# Design review: a nanobody against an AlpA family regulator

The starting design was a 122-residue nanobody, modelled with all three CDR loops and part of its framework against an AlpA family transcriptional regulator from Rhodanobacteraceae.

Target sequence: MGHFDIPAAQPIRFLKLPEVLHRLGISRSEFFRRAHTIPNWPLPIRMGLRCVVYSSAEVDAYMQDCVAKRDQQRAA

Starting design: QVQLVETGGGLVQAGGSLRLSCAASGNISRFFWLGWYRQAPGKQRELVAAIVRGVEIFYADSVQGRFTISRDNAKNAVYLQMNSLTPEDTAVYFCNAAARRANRYRPADDYWGQGTQVTVSS

A model of the two together, with the target as the first chain:
């Protein structure tokens, strides 16, 4: 094992809002309240005139950060 | 440093309309978040509507179909068109804007107006 591992790139998938809400397990209202205040919250991407999507990498990173914060809090 | 000033509040009869305006002292195109909140007496402040990165628009369920948020980048202004008003819409309405710092893991720069009173009589 080297001293430094370069992480493998994860495929980015573009998700519509209903799928993002389903993955996060939250309501639409809660999603937007968090969008205002949480620094690493997933932000919308315009892919076309009427096409707004979210990066699965940003959604996954937020969820991984939540797990990491729980684990840090338990290490007391 | 950005200042936000709301105008357009007032007294209106139920079923009426008002248009709130929020003038910004700086370029609003830099904000990833432009929003309207409201606070009725004795209640917590609630999100009413928002534009996120200029591409996603949110409305609270209680105002969906009656309120329209919009912006005019040339005038550095954000608007809230409020139609079919009811007494339950009575509140102080606050304009809000947030900008990301270069490091997106740091808290955003967050700006609030002083609020404008909207009163809907029955």
């Amino acid at each position: 094992m080297g001293h430094f591992d370069i992480p493998a790139a994860q495929p980015i998938r573009f998700l519509k809002l209903p799928e993002v809400l389903h993955r996060l397990g939250i309501s639409r209202s809660e999603f937007f309240r968090r969008a205002h205040t949480i620094p690493n919250w997933p932000l919308p991407i315009r892919m076309g005139l009427r096409c707004v999507v979210y990066s699965s990498a940003e959604v996954d990173a937020y969820m991984q950060d939540c797990v990491a914060k729980r684990d840090q809090q338990r290490a007391a | 440093q950005v200042q936000l000033v709301e105008t357009g509040g007032g007294l209106v009869q139920a079923g009426g309309s008002l248009r709130l305006s929020c003038a910004a002292s700086g370029n609003i195109s830099r904000f990833f978040w432009l929003g309207w909140y409201r606070q009725a007496p004795g209640k917590q402040r609630e999100l009413v509507a928002a534009i996120v990165r200029g591409v996603e628009i949110f409305y609270a369920d209680s105002v969906q179909g009656r309120f329209t948020i919009s912006r005019d980048n040339a005038k550095n202004a954000v608007y809230l068109q409020m139609n079919s008003l009811t007494p339950e819409d009575t509140a102080v309405y606050f304009c809000n804007a947030a900008a990301r710092r270069a490091n997106r893991y740091r808290p955003a720069d967050d700006y609030w107006g002083q609020g404008t009173q909207v009163t809907v009589s029955s």

Numbering runs sequentially along each chain, not by an antibody scheme. Target His36 lay against binder Trp33 and Trp112 and hydrogen-bonded to binder Tyr37, Asn96 and Asp110. CDR2 covered target Arg28, Phe32, Pro44 and Arg46, while CDR3 reached target Pro39 and Asn40.

All structures, and every gain, loss or neutral effect, were computed rather than measured. Each change was made in the binder, on the parent, meaning the best design at that point.

## Design 1

Changing tyrosine 105 to serine and aspartate 110 to asparagine was predicted to weaken binding greatly. Tyr105 had rested on target Asn40, and Asp110 had hydrogen-bonded to target His36. No reliable pose emerged to show which change mattered.

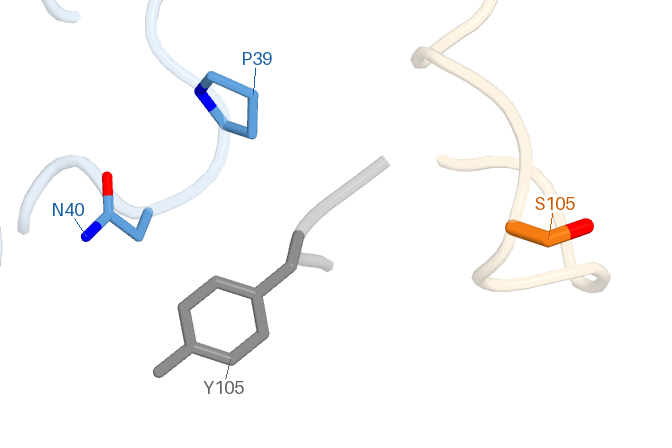
Tyrosine 105 (gray) to serine (orange), overlaid on the parent's pose, with target Pro39 and Asn40 in blue. Only one of the repeated predictions is pictured each time, with dashes for its possible hydrogen bonds; the text goes by what most predictions agree on, which may be fewer bonds.

## Design 2

With glycine 54 to glutamate, arginine 100 to proline and arginine 104 to glycine, predicted affinity fell. The arginines had hydrogen-bonded to the target backbone at Pro39 and Asn40. Losing those donors may have hurt, but the new placement was uncertain.

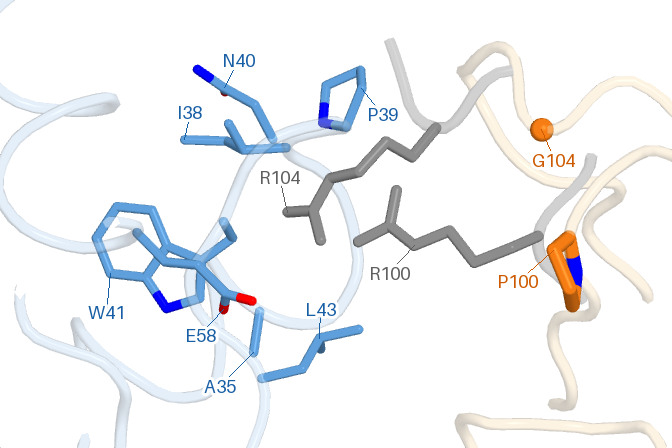
Arginine 100 to proline and arginine 104 to glycine, overlaid on the parent near target Pro39 and Asn40.

## Design 3

Glycine 54 to aspartate with aspartate 110 to leucine was computed to be highly unfavorable. Gly54 had only grazed target Arg46. Leucine cannot reproduce Asp110's side-chain hydrogen bond to target His36, a possible cost, though there was no dependable pose to inspect.

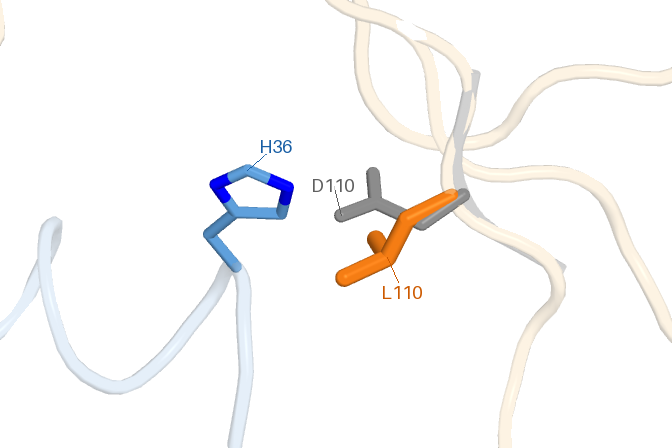
Aspartate 110 to leucine, overlaid on the parent beside target His36.

## Design 4

Changing phenylalanine 58 to tryptophan and arginine 104 to lysine was expected to give a weaker binder. Phe58 had lain against target Arg28, Ser29 and Phe32, and Arg104 against target Asn40. Although both changes preserved chemical class, the pose became uncertain.

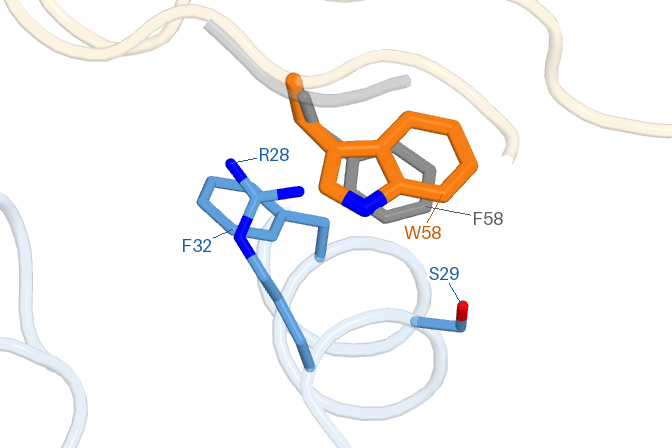
Phenylalanine 58 to tryptophan, with target Arg28, Ser29 and Phe32.

## Design 5

After valine 55 to phenylalanine, tyrosine 105 to tryptophan and aspartate 110 to tryptophan, the modelled interface deteriorated sharply. Val55 had fitted against target Pro44, Arg46 and Val52. Three larger side chains may have crowded the interface, but they could not be reliably placed.

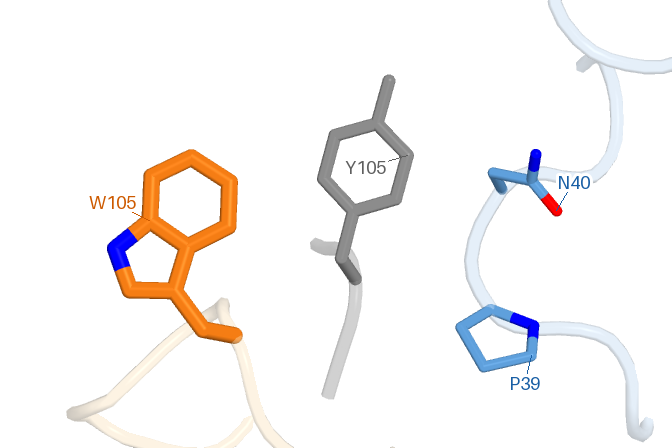
Tyrosine 105 to tryptophan, overlaid on the parent near target Pro39 and Asn40.

## Design 6

Phenylalanine 32 to glycine with phenylalanine 58 to leucine lowered predicted affinity steeply. The first ring had covered target Leu43 and the second the target helix around Phe32. Lost aromatic packing is a plausible cause, although the pose was unresolved.

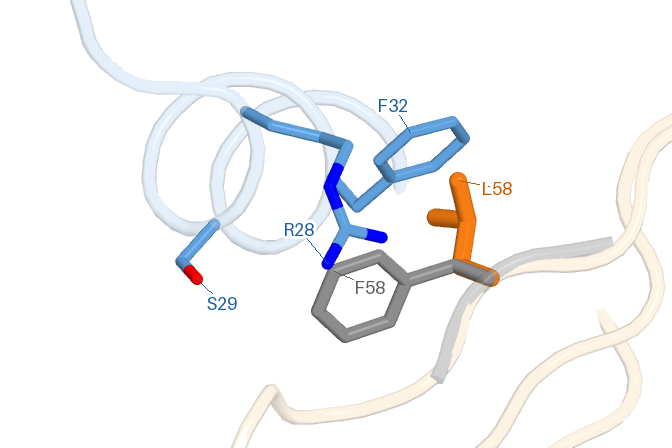
Phenylalanine 58 to leucine, overlaid on the parent near target Arg28, Ser29 and Phe32.

## Design 7

Changing phenylalanine 58 to glutamine and asparagine 96 to leucine was computed to be very unfavorable. It removed both a ring that met target Phe32 and a hydrogen-bond partner of target His36, leaving no trustworthy pose.

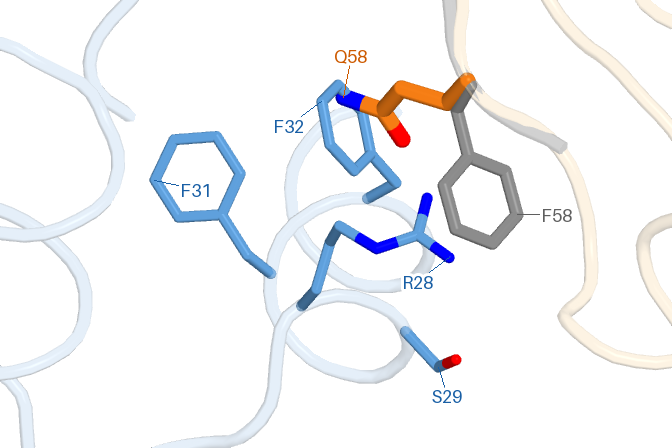
Phenylalanine 58 to glutamine, overlaid on the parent near target Arg28, Ser29 and Phe32.

## Design 8

Arginine 104 to tryptophan with aspartate 110 to arginine was predicted to weaken binding severely. The original residues had hydrogen-bonded to target Asn40 and His36, respectively. Their replacements' contacts could not be established.

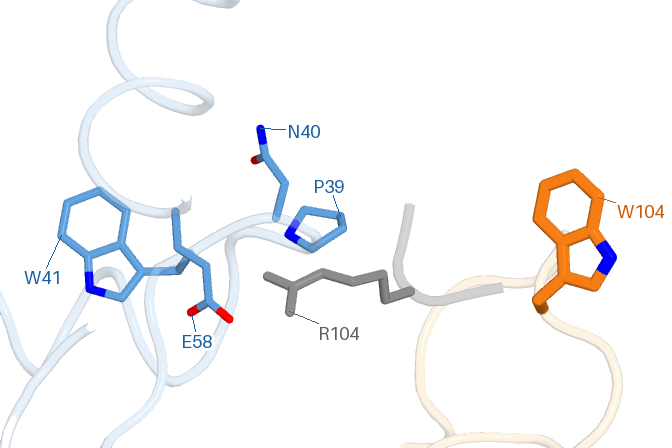
Arginine 104 to tryptophan, overlaid on the parent near target Pro39, Asn40 and Trp41.

## Design 9

Arginine 53 to serine, asparagine 96 to histidine and arginine 104 to glutamate left predicted affinity about level, and the parent was retained. Ser53 kept target Pro44 but lost target Leu43, and Glu104 made no lasting contact. Target His36 lost its hydrogen bonds to binder positions 96 and 110 and its contact with binder Trp112. New packing on it from binder His96 and Phe32 may have compensated.

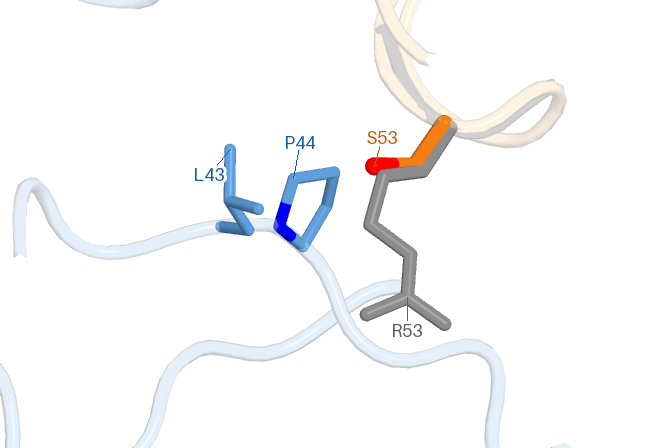
Arginine 53 to serine, with target Leu43 and Pro44.

## Design 10

With arginine 53 to tyrosine and phenylalanine 58 to tryptophan, the design was expected to be a much weaker binder. Arg53 had leaned on target Leu43 and Pro44, but the new contacts were undetermined. This second loss involving Trp58 suggested, without proving, that its ring was too large.

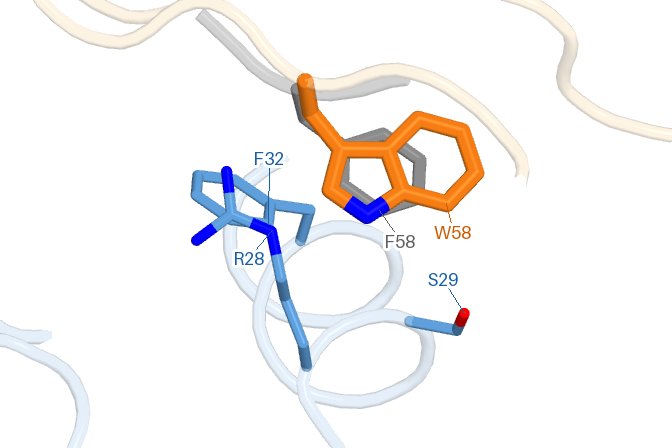
Phenylalanine 58 to tryptophan, beside target Arg28, Ser29 and Phe32.

## Design 11

On changing phenylalanine 32 to isoleucine and glycine 54 to valine, predicted affinity fell sharply. These positions had bordered target Leu43 and Arg46, respectively. Beta-branched side chains may have fitted poorly, though the pose was too doubtful to tell.

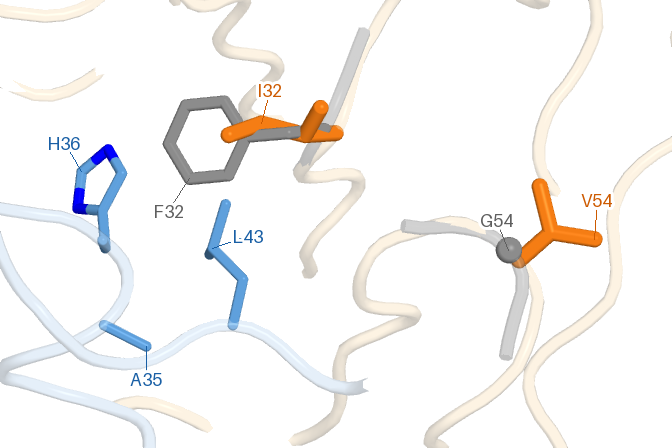
Phenylalanine 32 to isoleucine and glycine 54 to valine, with target Ala35, His36 and Leu43.

## Design 12

Arginine 53 to aspartate with alanine 108 to isoleucine was predicted to strengthen binding, and this design became the parent. Ala108 had made no steady contact, whereas Ile108 reached target His36. Asp53 kept target Pro44 but lost target Leu43, and binder Glu56 gained a hydrogen bond to target Tyr54. Either the added nonpolar packing or the new bond could have contributed.

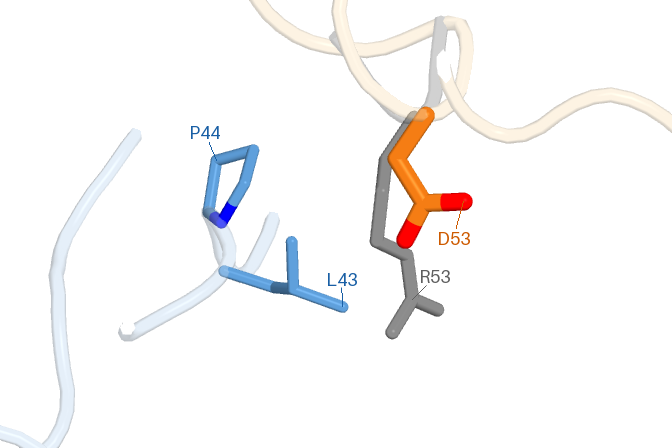
Arginine 53 to aspartate, with target Leu43 and Pro44.

## Design 13

With tryptophan 33 to phenylalanine and valine 55 to isoleucine, the modelled interface improved, and both changes were carried forward. Phe33 gave up target Phe32 but stayed on target Ala35 and His36. Binder Phe32 now reached those two residues too, and binder Ala98 met target His36, perhaps because the smaller ring let its neighbors approach. Ile55 kept valine's packing partners, though a backbone hydrogen bond to target Arg46 was absent from this model.

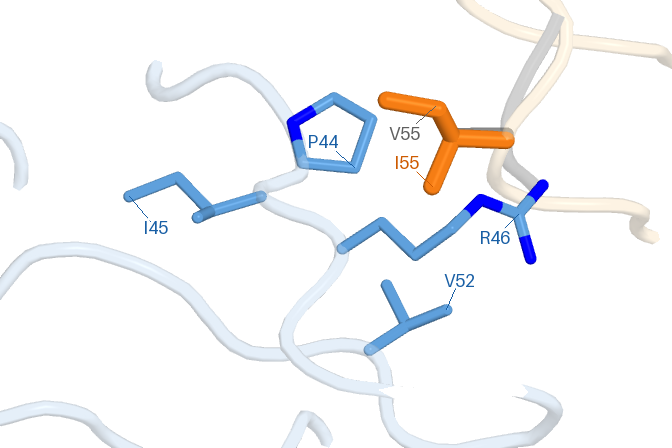
Valine 55 to isoleucine, with target Pro44, Arg46 and Val52.

## Design 14

Glycine 54 to aspartate, phenylalanine 58 to tyrosine and aspartate 110 to asparagine were together computed to be favorable, giving a new parent. Asp54 kept the parent's backbone hydrogen bond to target Arg46, Tyr58 kept the helix packing, and binder Ala98 eased off target His36. Asn110 bonded to both the side chain and backbone of that histidine, plausibly because an amide can donate as well as accept. Yet Asn110 and Asp54 had featured in the large predicted losses of designs 1 and 3, so context probably mattered.

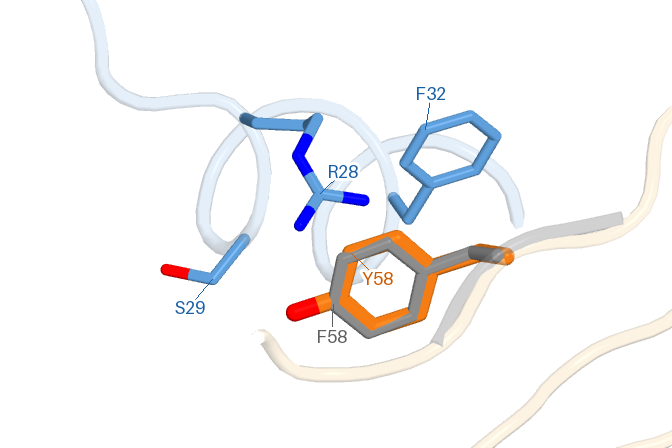
Phenylalanine 58 to tyrosine, with target Arg28, Ser29 and Phe32.

## Design 15

Phenylalanine 33 to tyrosine with tyrosine 58 to phenylalanine lowered predicted affinity. Phe58 packed as before, and Tyr33 added a hydrogen bond to the backbone of target Phe32. However, target His36, while regaining binder Ala98, lost packing from binder Phe32 and Tyr37 and its bond to binder Asn96. The new hydroxyl may have disturbed more than it added.

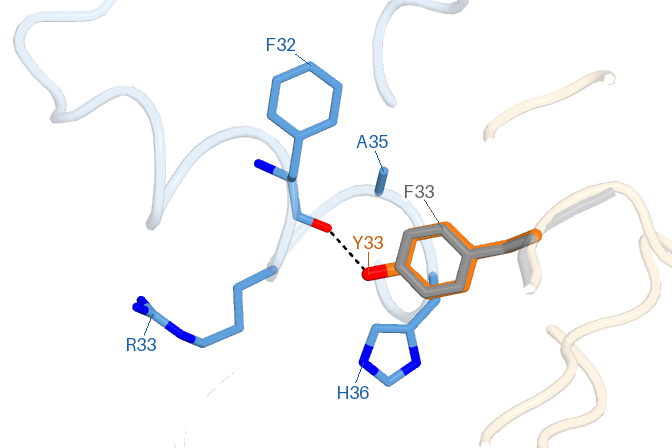
Phenylalanine 33 to tyrosine, with target Phe32, Ala35 and His36.

## Design 16

Changing tyrosine 58 to arginine and asparagine 96 to threonine was expected to give a far weaker binder. Arginine would bring positive charge near target Arg28, and threonine might not reach target His36. Both ideas remained conjecture without a reliable pose.

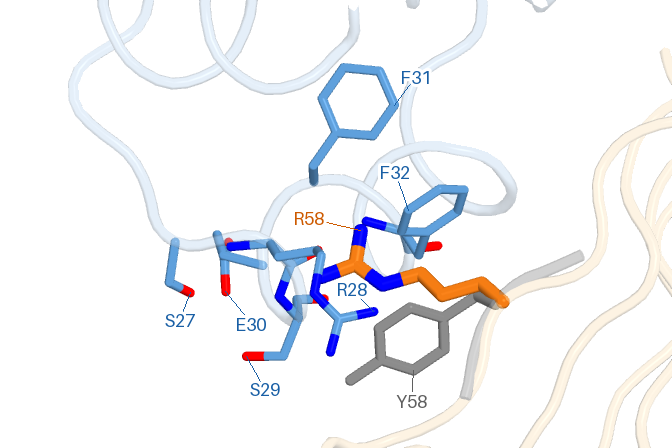
Tyrosine 58 to arginine, overlaid on the parent near target Arg28, Ser29 and Phe32.

## Design 17

After alanine 98 to aspartate and isoleucine 108 to histidine, the modelled interface deteriorated greatly. Ile108 had covered target His36 through Pro39, a stretch that His108 only brushed. Asp98 pressed on target His36, which alanine had merely grazed. Lost nonpolar packing or a partly buried charge could explain the result.

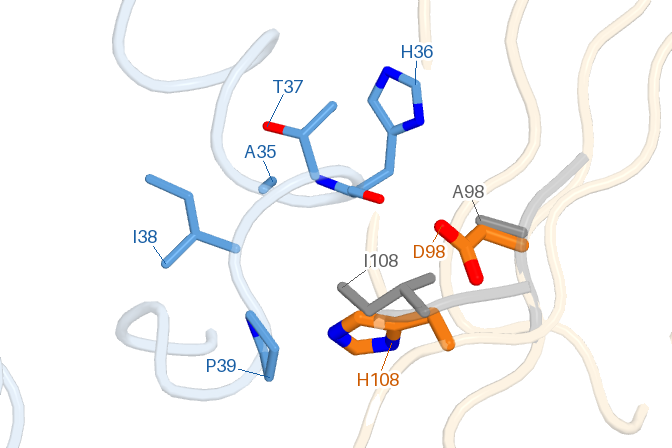
Alanine 98 to aspartate and isoleucine 108 to histidine, with target Ala35 through Pro39.

## Design 18

Phenylalanine 33 to leucine with isoleucine 108 to leucine was computed to be strongly unfavorable. Both original side chains had flanked target His36. No dependable pose resulted, but the loss suggested that nonpolar character was insufficient without a matching shape.

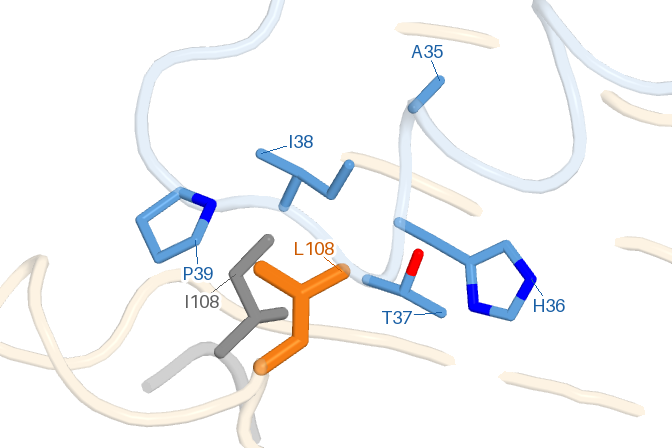
Isoleucine 108 to leucine, overlaid on the parent near target Ala35 through Pro39.

## Design 19

Phenylalanine 33 to leucine, aspartate 54 to glycine and tyrosine 58 to phenylalanine were predicted to weaken binding greatly. The ring that had covered target Ala35 and His36 was gone, and the placement was uncertain. Since Gly54 and Phe58 had served in earlier parents, Leu33 was the likeliest cause, though it was never tested alone.

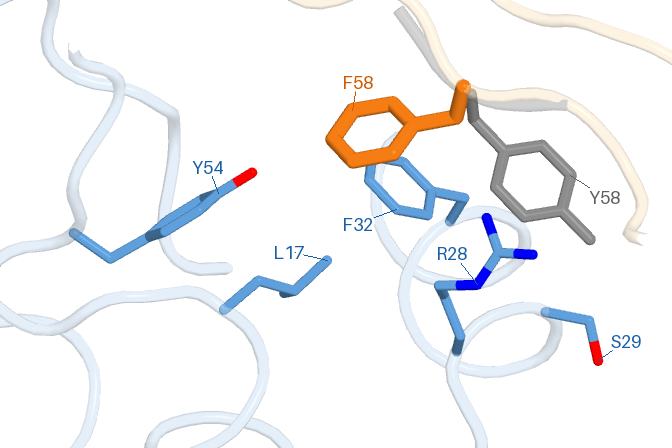
Tyrosine 58 to phenylalanine, overlaid on the parent near target Arg28, Ser29 and Phe32.

## The best design and what the target wants

Design 14 was the best overall and was expected to be a far stronger binder than the start. Its confidently modelled interface came with binder Phe33, Asp53, Asp54, Ile55, Tyr58, Ile108 and Asn110, accumulated over designs 12 to 14.

Final design: QVQLVETGGGLVQAGGSLRLSCAASGNISRFFFLGWYRQAPGKQRELVAAIVDDIEIYYADSVQGRFTISRDNAKNAVYLQMNSLTPEDTAVYFCNAAARRANRYRPIDNYWGQGTQVTVSS

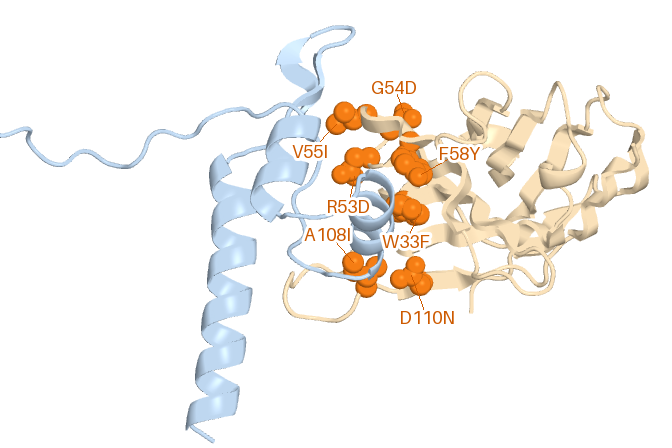
The final complex, with the target pale blue, the binder pale orange and side chains that differ from the start as orange spheres.

The predictions favored surrounding target His36 with aromatic rings at binder positions 32 and 33 and hydrogen bonds from binder Tyr37, Asn96 and Asn110. Isoleucine at binder position 108 extended the packing to target Pro39.

Along CDR2, they favored tyrosine or phenylalanine at position 58 against target Arg28, Ser29 and Phe32, and a branched aliphatic residue at 55 against target Pro44 and Val52. In the final model, binder Asp54 and Ile55 made backbone hydrogen bonds to target Arg46, binder Glu56 bonded to target Tyr54, and binder Asp61 formed a salt bridge with target Arg28.

The predictions disfavored designs that removed the ring at binder position 32 or 33, put tyrosine at 33, or put tryptophan or a nonaromatic residue at 58. The same held for leucine, tryptophan or arginine at 110 and for histidine or leucine at 108. Because every design combined changes, each of these preferences is an inference from combinations.